The starting design was a 114-residue nanobody, modelled against a largely helical patch of a Zn-dependent hydroxyacylglutathione hydrolase from Paenibacillus.

Target: MTAREMHAQEVAMKAIDREELFILDVRNPSDFEEWKIEGRNFQLLNIPYFDLIDGVEEILDQIPSELEVLVVCAKEGSSIMVADMLAEQGRSVAYLKGGMKAGANILYR

Starting nanobody: QVQLVESGGGLVQAGGSLRLSCAASGSIFDVDASGWYRQAPGKQRELVAAINDDDRLKYADSVKGRFTLSRDNAKNTVYLQMNSLKPEDTAVYYCNVIDDGSYWGQGTQVTVSS

Numbering is sequential along each chain, with no antibody scheme applied. The nanobody's CDR2 gathered around target Phe50, with its Arg56 and Lys58 forming salt bridges to target Asp51 and Asp54. CDR1 reached target Ser78 and Phe50, while CDR3 lay across target Tyr49, Lys75, Gly77, Ser78 and Met81. All structures and binding outcomes here were computed, not measured.

## Candidate 1: Asp53Ser

Binder Asp53, in CDR2, had no consistent partner. With serine there, predicted affinity rose, making this the current lead. Ser53 and its binder neighbour Asp54 both gained hydrogen bonds to target Asn28, although some packing elsewhere was lost. Removing one charge from a run of aspartates may have helped the loop settle.

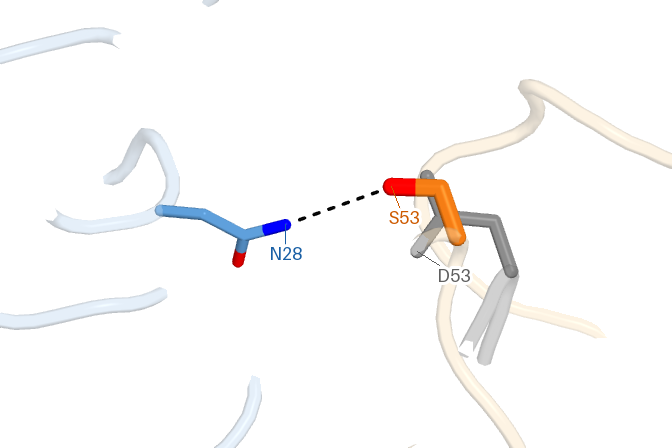
Asp53Ser beside target Asn28, with the old side chain gray, the new one orange and the target blue. The close-ups each come from a single predicted structure, whose polar contacts are dashed; the text follows the consensus of the predictions, so the two can differ.

## Candidate 2: Asp32Trp

In CDR1, Asp32 hydrogen-bonded to the backbone and side chain of target Ser78. Tryptophan lowered predicted affinity. It only grazed target Val26 and Ser78, and CDR2's bonds to target Asn28 disappeared. The ring probably could not replace the carboxylate's polar interactions.

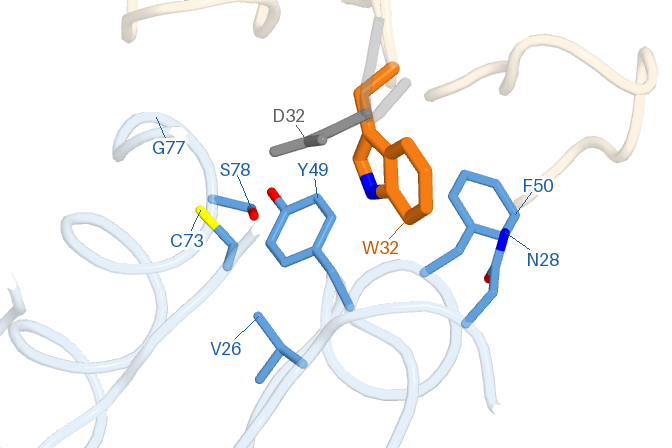
Asp32Trp among target residues including Val26, Tyr49 and Ser78.

## Candidate 3: Asn52Ser

This change shortened a CDR2 residue resting against target Phe50. Predicted affinity fell. Serine still met Phe50, but the bonds to target Asn28 and the Ser78 backbone were lost, suggesting that asparagine helped position the loops.

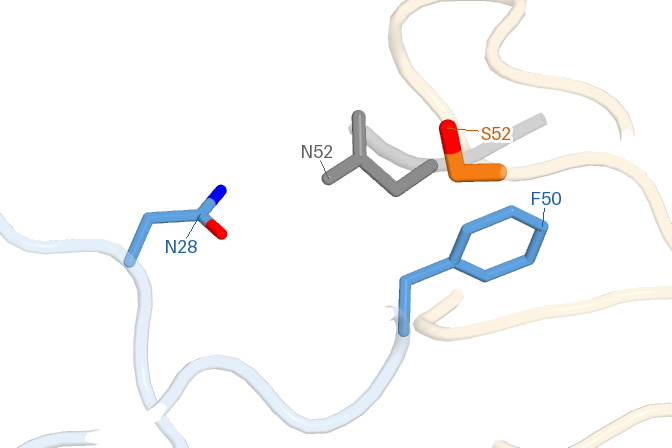
Asn52Ser with target Asn28 and Phe50.

## Candidate 4: Phe29Ala and Ser102Asn

CDR1's Phe29 made no lasting contact, and CDR3's Ser102 only brushed target Met81. The pair raised predicted affinity and was carried forward. Ala29 stayed off the interface, while Asn102 settled against Met81, perhaps through its longer reach. Binder Asn52 also bonded to target Asn28, and binder Ile98 regained target Tyr49. Neither change was tested alone.

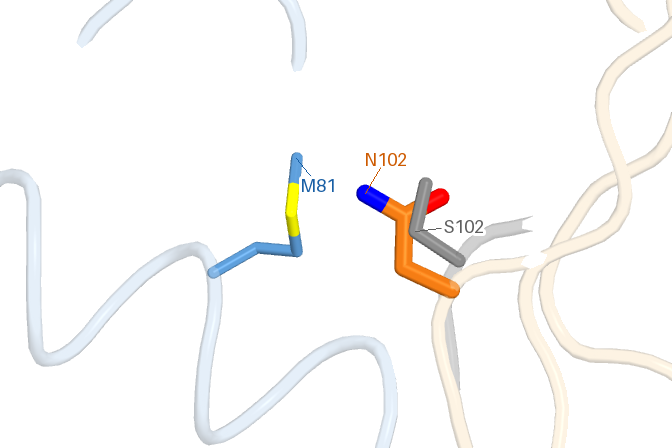
Ser102Asn next to target Met81.

## Candidate 5: Asp54Ser and Leu57Phe

Within CDR2, Asp54 hydrogen-bonded to target Asn28, and Leu57 skimmed target Phe50. Predicted affinity dropped below the current lead's. Phe57 added no real packing, Ser54 had no partner, and the loop's bonds to Asn28 vanished, plausibly explaining the decline.

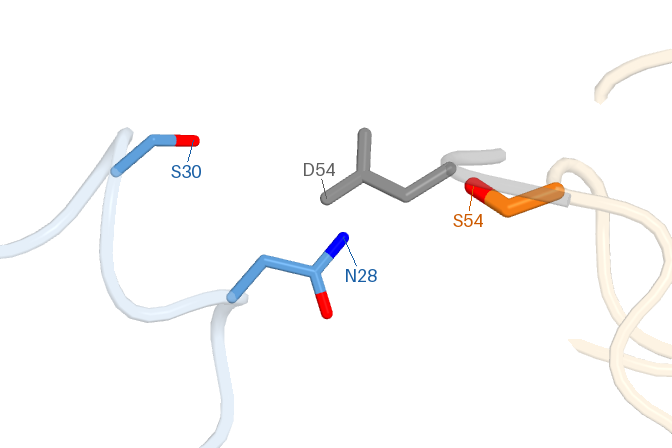
Asp54Ser near target Asn28 and Ser30.

## Candidate 6: Ala33Glu

Ala33 in CDR1 sat against target Phe50. Glutamate left predicted affinity about level and was not kept. It reached target Tyr49 as well, but the cost of placing a charge beside aromatic rings may have offset that.

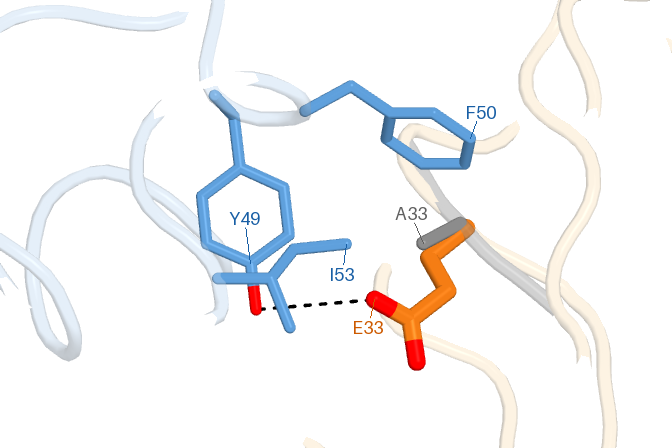
Ala33Glu with target Tyr49, Phe50 and Ile53.

## Candidate 7: Ile28Leu and Asp54Gly

CDR1's Ile28 had no regular contact, whereas binder Asp54 held target Asn28. Together the changes reduced predicted affinity. Neither new residue engaged the target, and binder Ala33 left target Phe50. CDR2 again lost its Asn28 bonds with nothing in exchange, the likely cost.

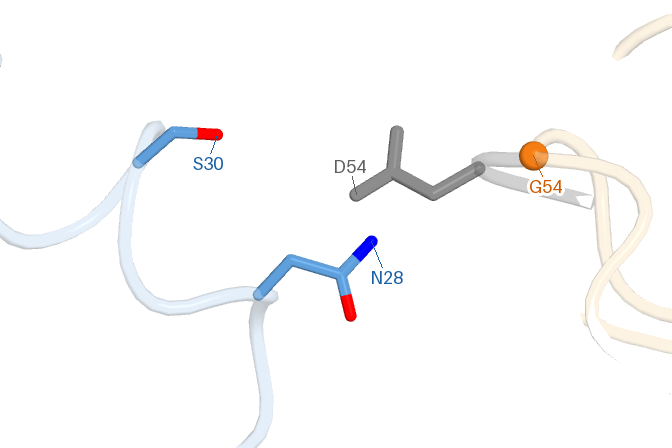
Asp54Gly near target Asn28 and Ser30.

## Candidate 8: Ile28Leu

Here the noncontacting binder Ile28 was changed alone. Predicted affinity was essentially unchanged, and the current lead stayed. Leucine found no partner, and binder Ala33 again left target Phe50. That points to Asp54Gly as the cause of the previous fall.

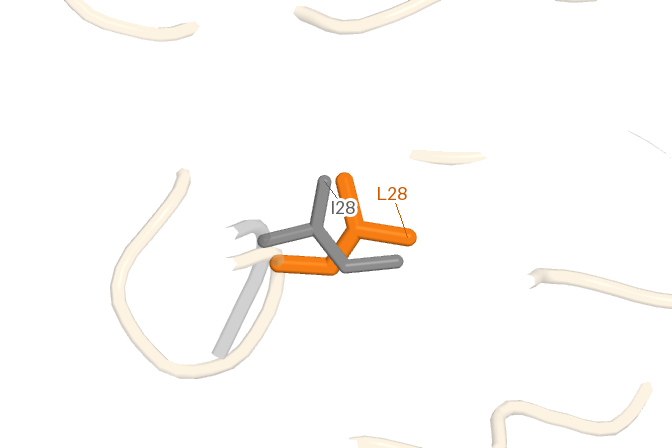
Ile28Leu, with no target residue near enough to draw.

## Candidate 9: Asp32Glu, Ile51Leu, Arg56Tyr and Asp99Trp

On the binder, Asp32 bonded to target Ser78, Ile51 grazed target Phe50, and Arg56 and Asp99 formed salt bridges with target Asp51 and Lys75. Predicted affinity fell sharply. Glu32 still bonded to Ser78, Leu51 and Tyr56 remained by Phe50, and Trp99 kept a backbone bond to target Gly77. Both salt bridges and the bonds to target Asn28 were gone, which probably mattered, though no single change can be blamed.

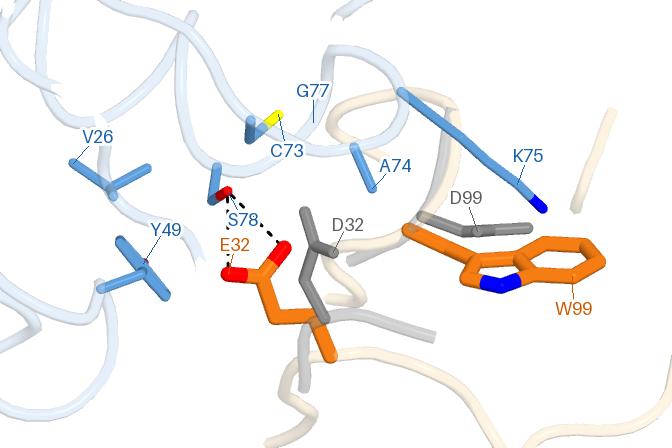
Asp32Glu and Asp99Trp with target residues including Tyr49, Lys75, Gly77 and Ser78.

## Candidate 10: Asp32Ser

A small hydroxyl replaced the binder carboxylate that held target Ser78. The result was lower predicted affinity. Ser32 merely brushed target Phe50, and the bonds to target Asn28 went too. New contacts, including a salt bridge from binder Asp100 to target Lys101, apparently could not compensate.

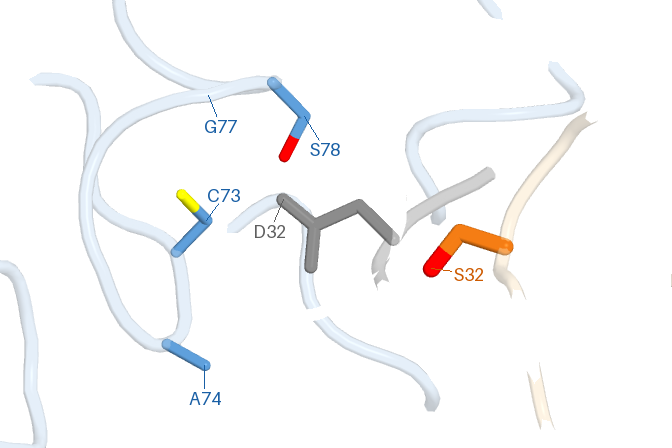
Asp32Ser beside target Cys73, Ala74, Gly77 and Ser78.

## Candidate 11: Asp32Asn and Asp99Gly

These binder aspartates held target Ser78 and target Lys75 and Gly77, respectively. Replacing both brought predicted affinity down. Asn32 made only glancing contact with target Tyr49, Gly99 had no stable partner, and the bonds to target Asn28 were lost. Either missing carboxylate could have contributed.

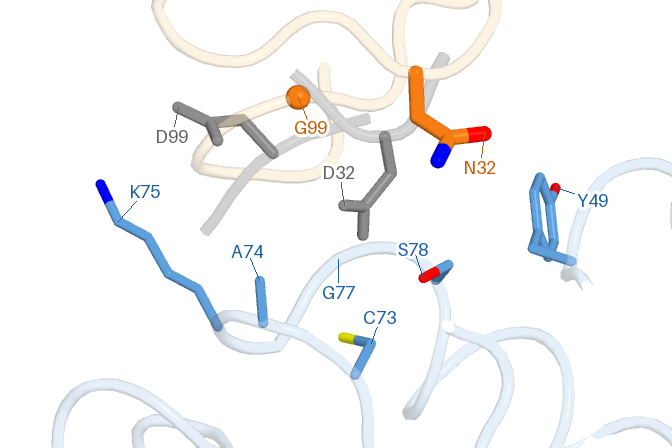
Asp32Asn and Asp99Gly near target Tyr49, Lys75, Gly77 and Ser78.

## Candidate 12: Asp100Leu

CDR3's Asp100 leaned on target Lys75 without a salt bridge. Predicted affinity declined with leucine. The contact survived, but binder Asp32 loosened on target Ser78, and binder Asn52 lost its bond to target Asn28. An acid may suit the nearby lysine even without direct pairing.

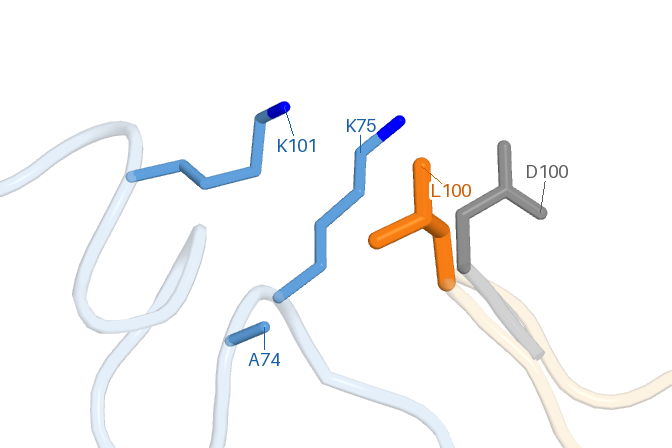
Asp100Leu near target Ala74, Lys75 and Lys101, with the old binder laid onto the new pose.

## Candidate 13: Asp99Thr

Binder Asp99 combined a salt bridge to target Lys75 with a backbone bond to target Gly77. With threonine, predicted affinity fell. The backbone bond remained, but the bridge went, along with some CDR1 and CDR2 hydrogen bonds. The charge itself therefore seemed to matter.

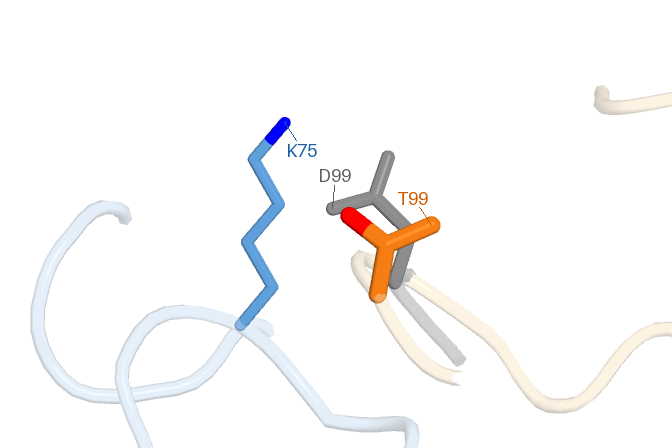
Asp99Thr beside target Lys75.

## Candidate 14: Asn52Lys

In the current lead, Asn52 touched target Phe50 and bonded to target Asn28. Lysine sent predicted affinity down. It lay along target Tyr49 and Phe50 without the Asn28 bond, while binder Asp32 switched from target Ser78 to Tyr49 and Lys75. As with serine, the replacement seemed to disturb the neighbouring polar contacts.

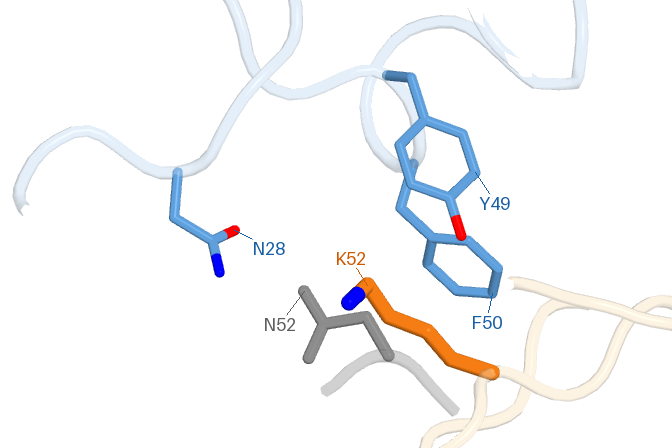
Asn52Lys with target Asn28, Tyr49 and Phe50.

## Candidate 15: Ser53Pro and Asn102Phe

Binder Ser53 bonded to target Asn28, and binder Asn102 rested on target Met81. A large fall in predicted affinity followed. Phe102 kept the Met81 contact, but Pro53 only skimmed target Tyr49, and CDR2's Asn28 bonds disappeared. Proline cannot donate a hydrogen bond and may have distorted the loop, though its effect was not isolated.

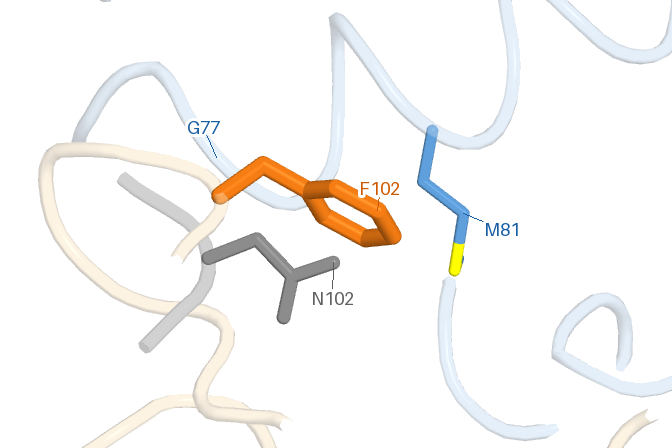
Asn102Phe beside target Gly77 and Met81.

## Candidate 16: Asp30Ser, Ala33Ser, Asp54Gly and Asn96Lys

Asp30 in CDR1 and Asn96 in CDR3 lacked regular partners, binder Ala33 touched target Phe50, and binder Asp54 bonded to target Asn28. Predicted affinity rose, and all four changes entered the current lead.

Ser33 lay against target Tyr49, Ser30 and Lys96 lightly met target Lys75 and Met81, and Gly54 had no partner. Binder Asp32 traded target Ser78 for a salt bridge to Lys75 and a backbone hydrogen bond with Tyr49. This arrangement may have made the Asn28 bonds dispensable. However, a similar switch accompanied the fall with Asn52Lys, so it cannot explain the gain alone.

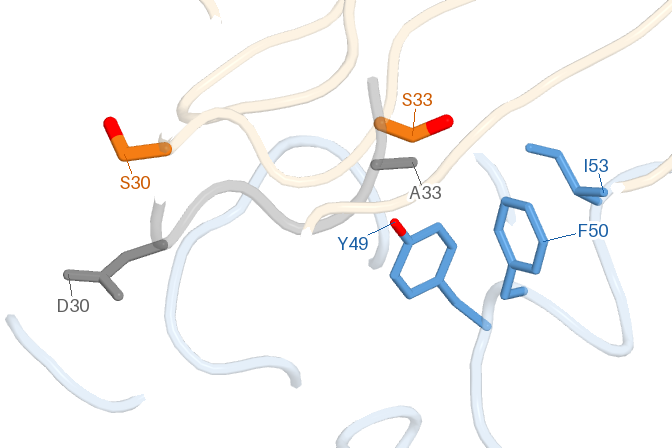
Ala33Ser and Asp30Ser with target Tyr49, Phe50 and Ile53.

## Candidate 17: Asp32Trp, Ser33Trp, Asn52Trp and Asp100Tyr

Binder Asp32, Ser33 and Asn52 together covered target Lys75, Tyr49 and Phe50, while binder Asp100 brushed target Lys75 through Gly77. Predicted affinity plunged. The nanobody could not be placed reliably, so no contacts can be assigned. Four bulky rings may simply have overcrowded the interface.

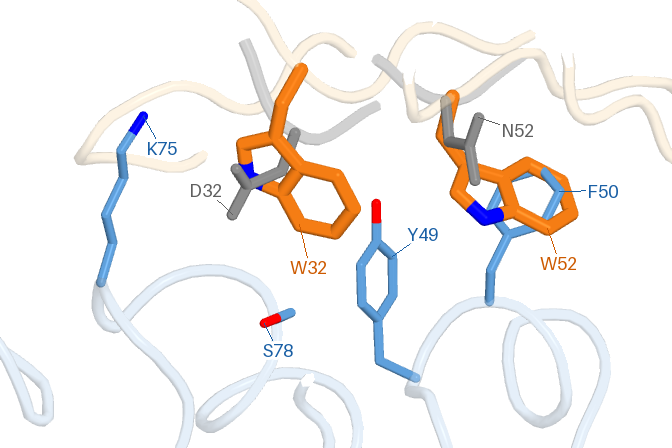
Asp32Trp and Asn52Trp laid onto the earlier design's pose, near target Tyr49, Phe50, Lys75 and Ser78.

## The final design and what the predictions favored

Candidate 16 was best overall, with predicted affinity far above the start and a confidently modelled interface. It carried Phe29Ala, Asp30Ser, Ala33Ser, Asp53Ser, Asp54Gly, Asn96Lys and Ser102Asn.

Final nanobody: QVQLVESGGGLVQAGGSLRLSCAASGSIASVDSSGWYRQAPGKQRELVAAINSGDRLKYADSVKGRFTLSRDNAKNTVYLQMNSLKPEDTAVYYCKVIDDGNYWGQGTQVTVSS

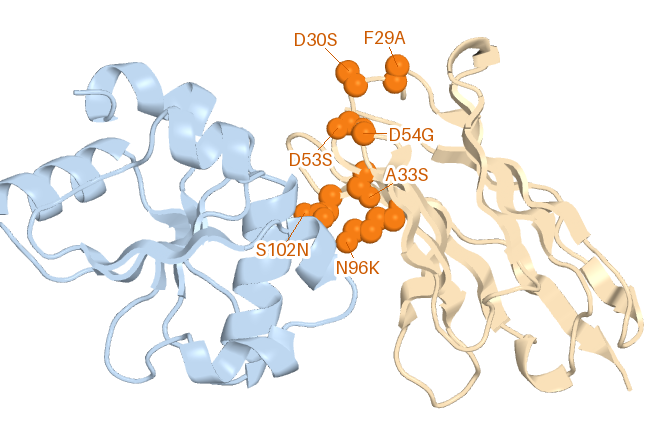
The final complex, with the target pale blue, the binder pale orange and side chains that differ from the start as orange spheres.

The predictions favored compact residues around the target's aromatic pair, flanked by complementary charges. Binder Asp32 and Ser33 met target Tyr49, while binder Ala50, Asn52, Arg56 and Lys58 surrounded target Phe50. The last two also paired with target Asp51 and Asp54, though neither was changed alone. Binder Ile98 supplied hydrophobic contact with target Met81, and binder Asn102 bonded to the backbone of target Gly77.

The clearest preferences on the binder were asparagine at 52 and aspartate at 32, 99 and 100, near target Lys75. The predictions argued against removing those acids, crowding the loops with large aromatics, or giving up the hydrogen bonds to target Asn28 with nothing to replace them.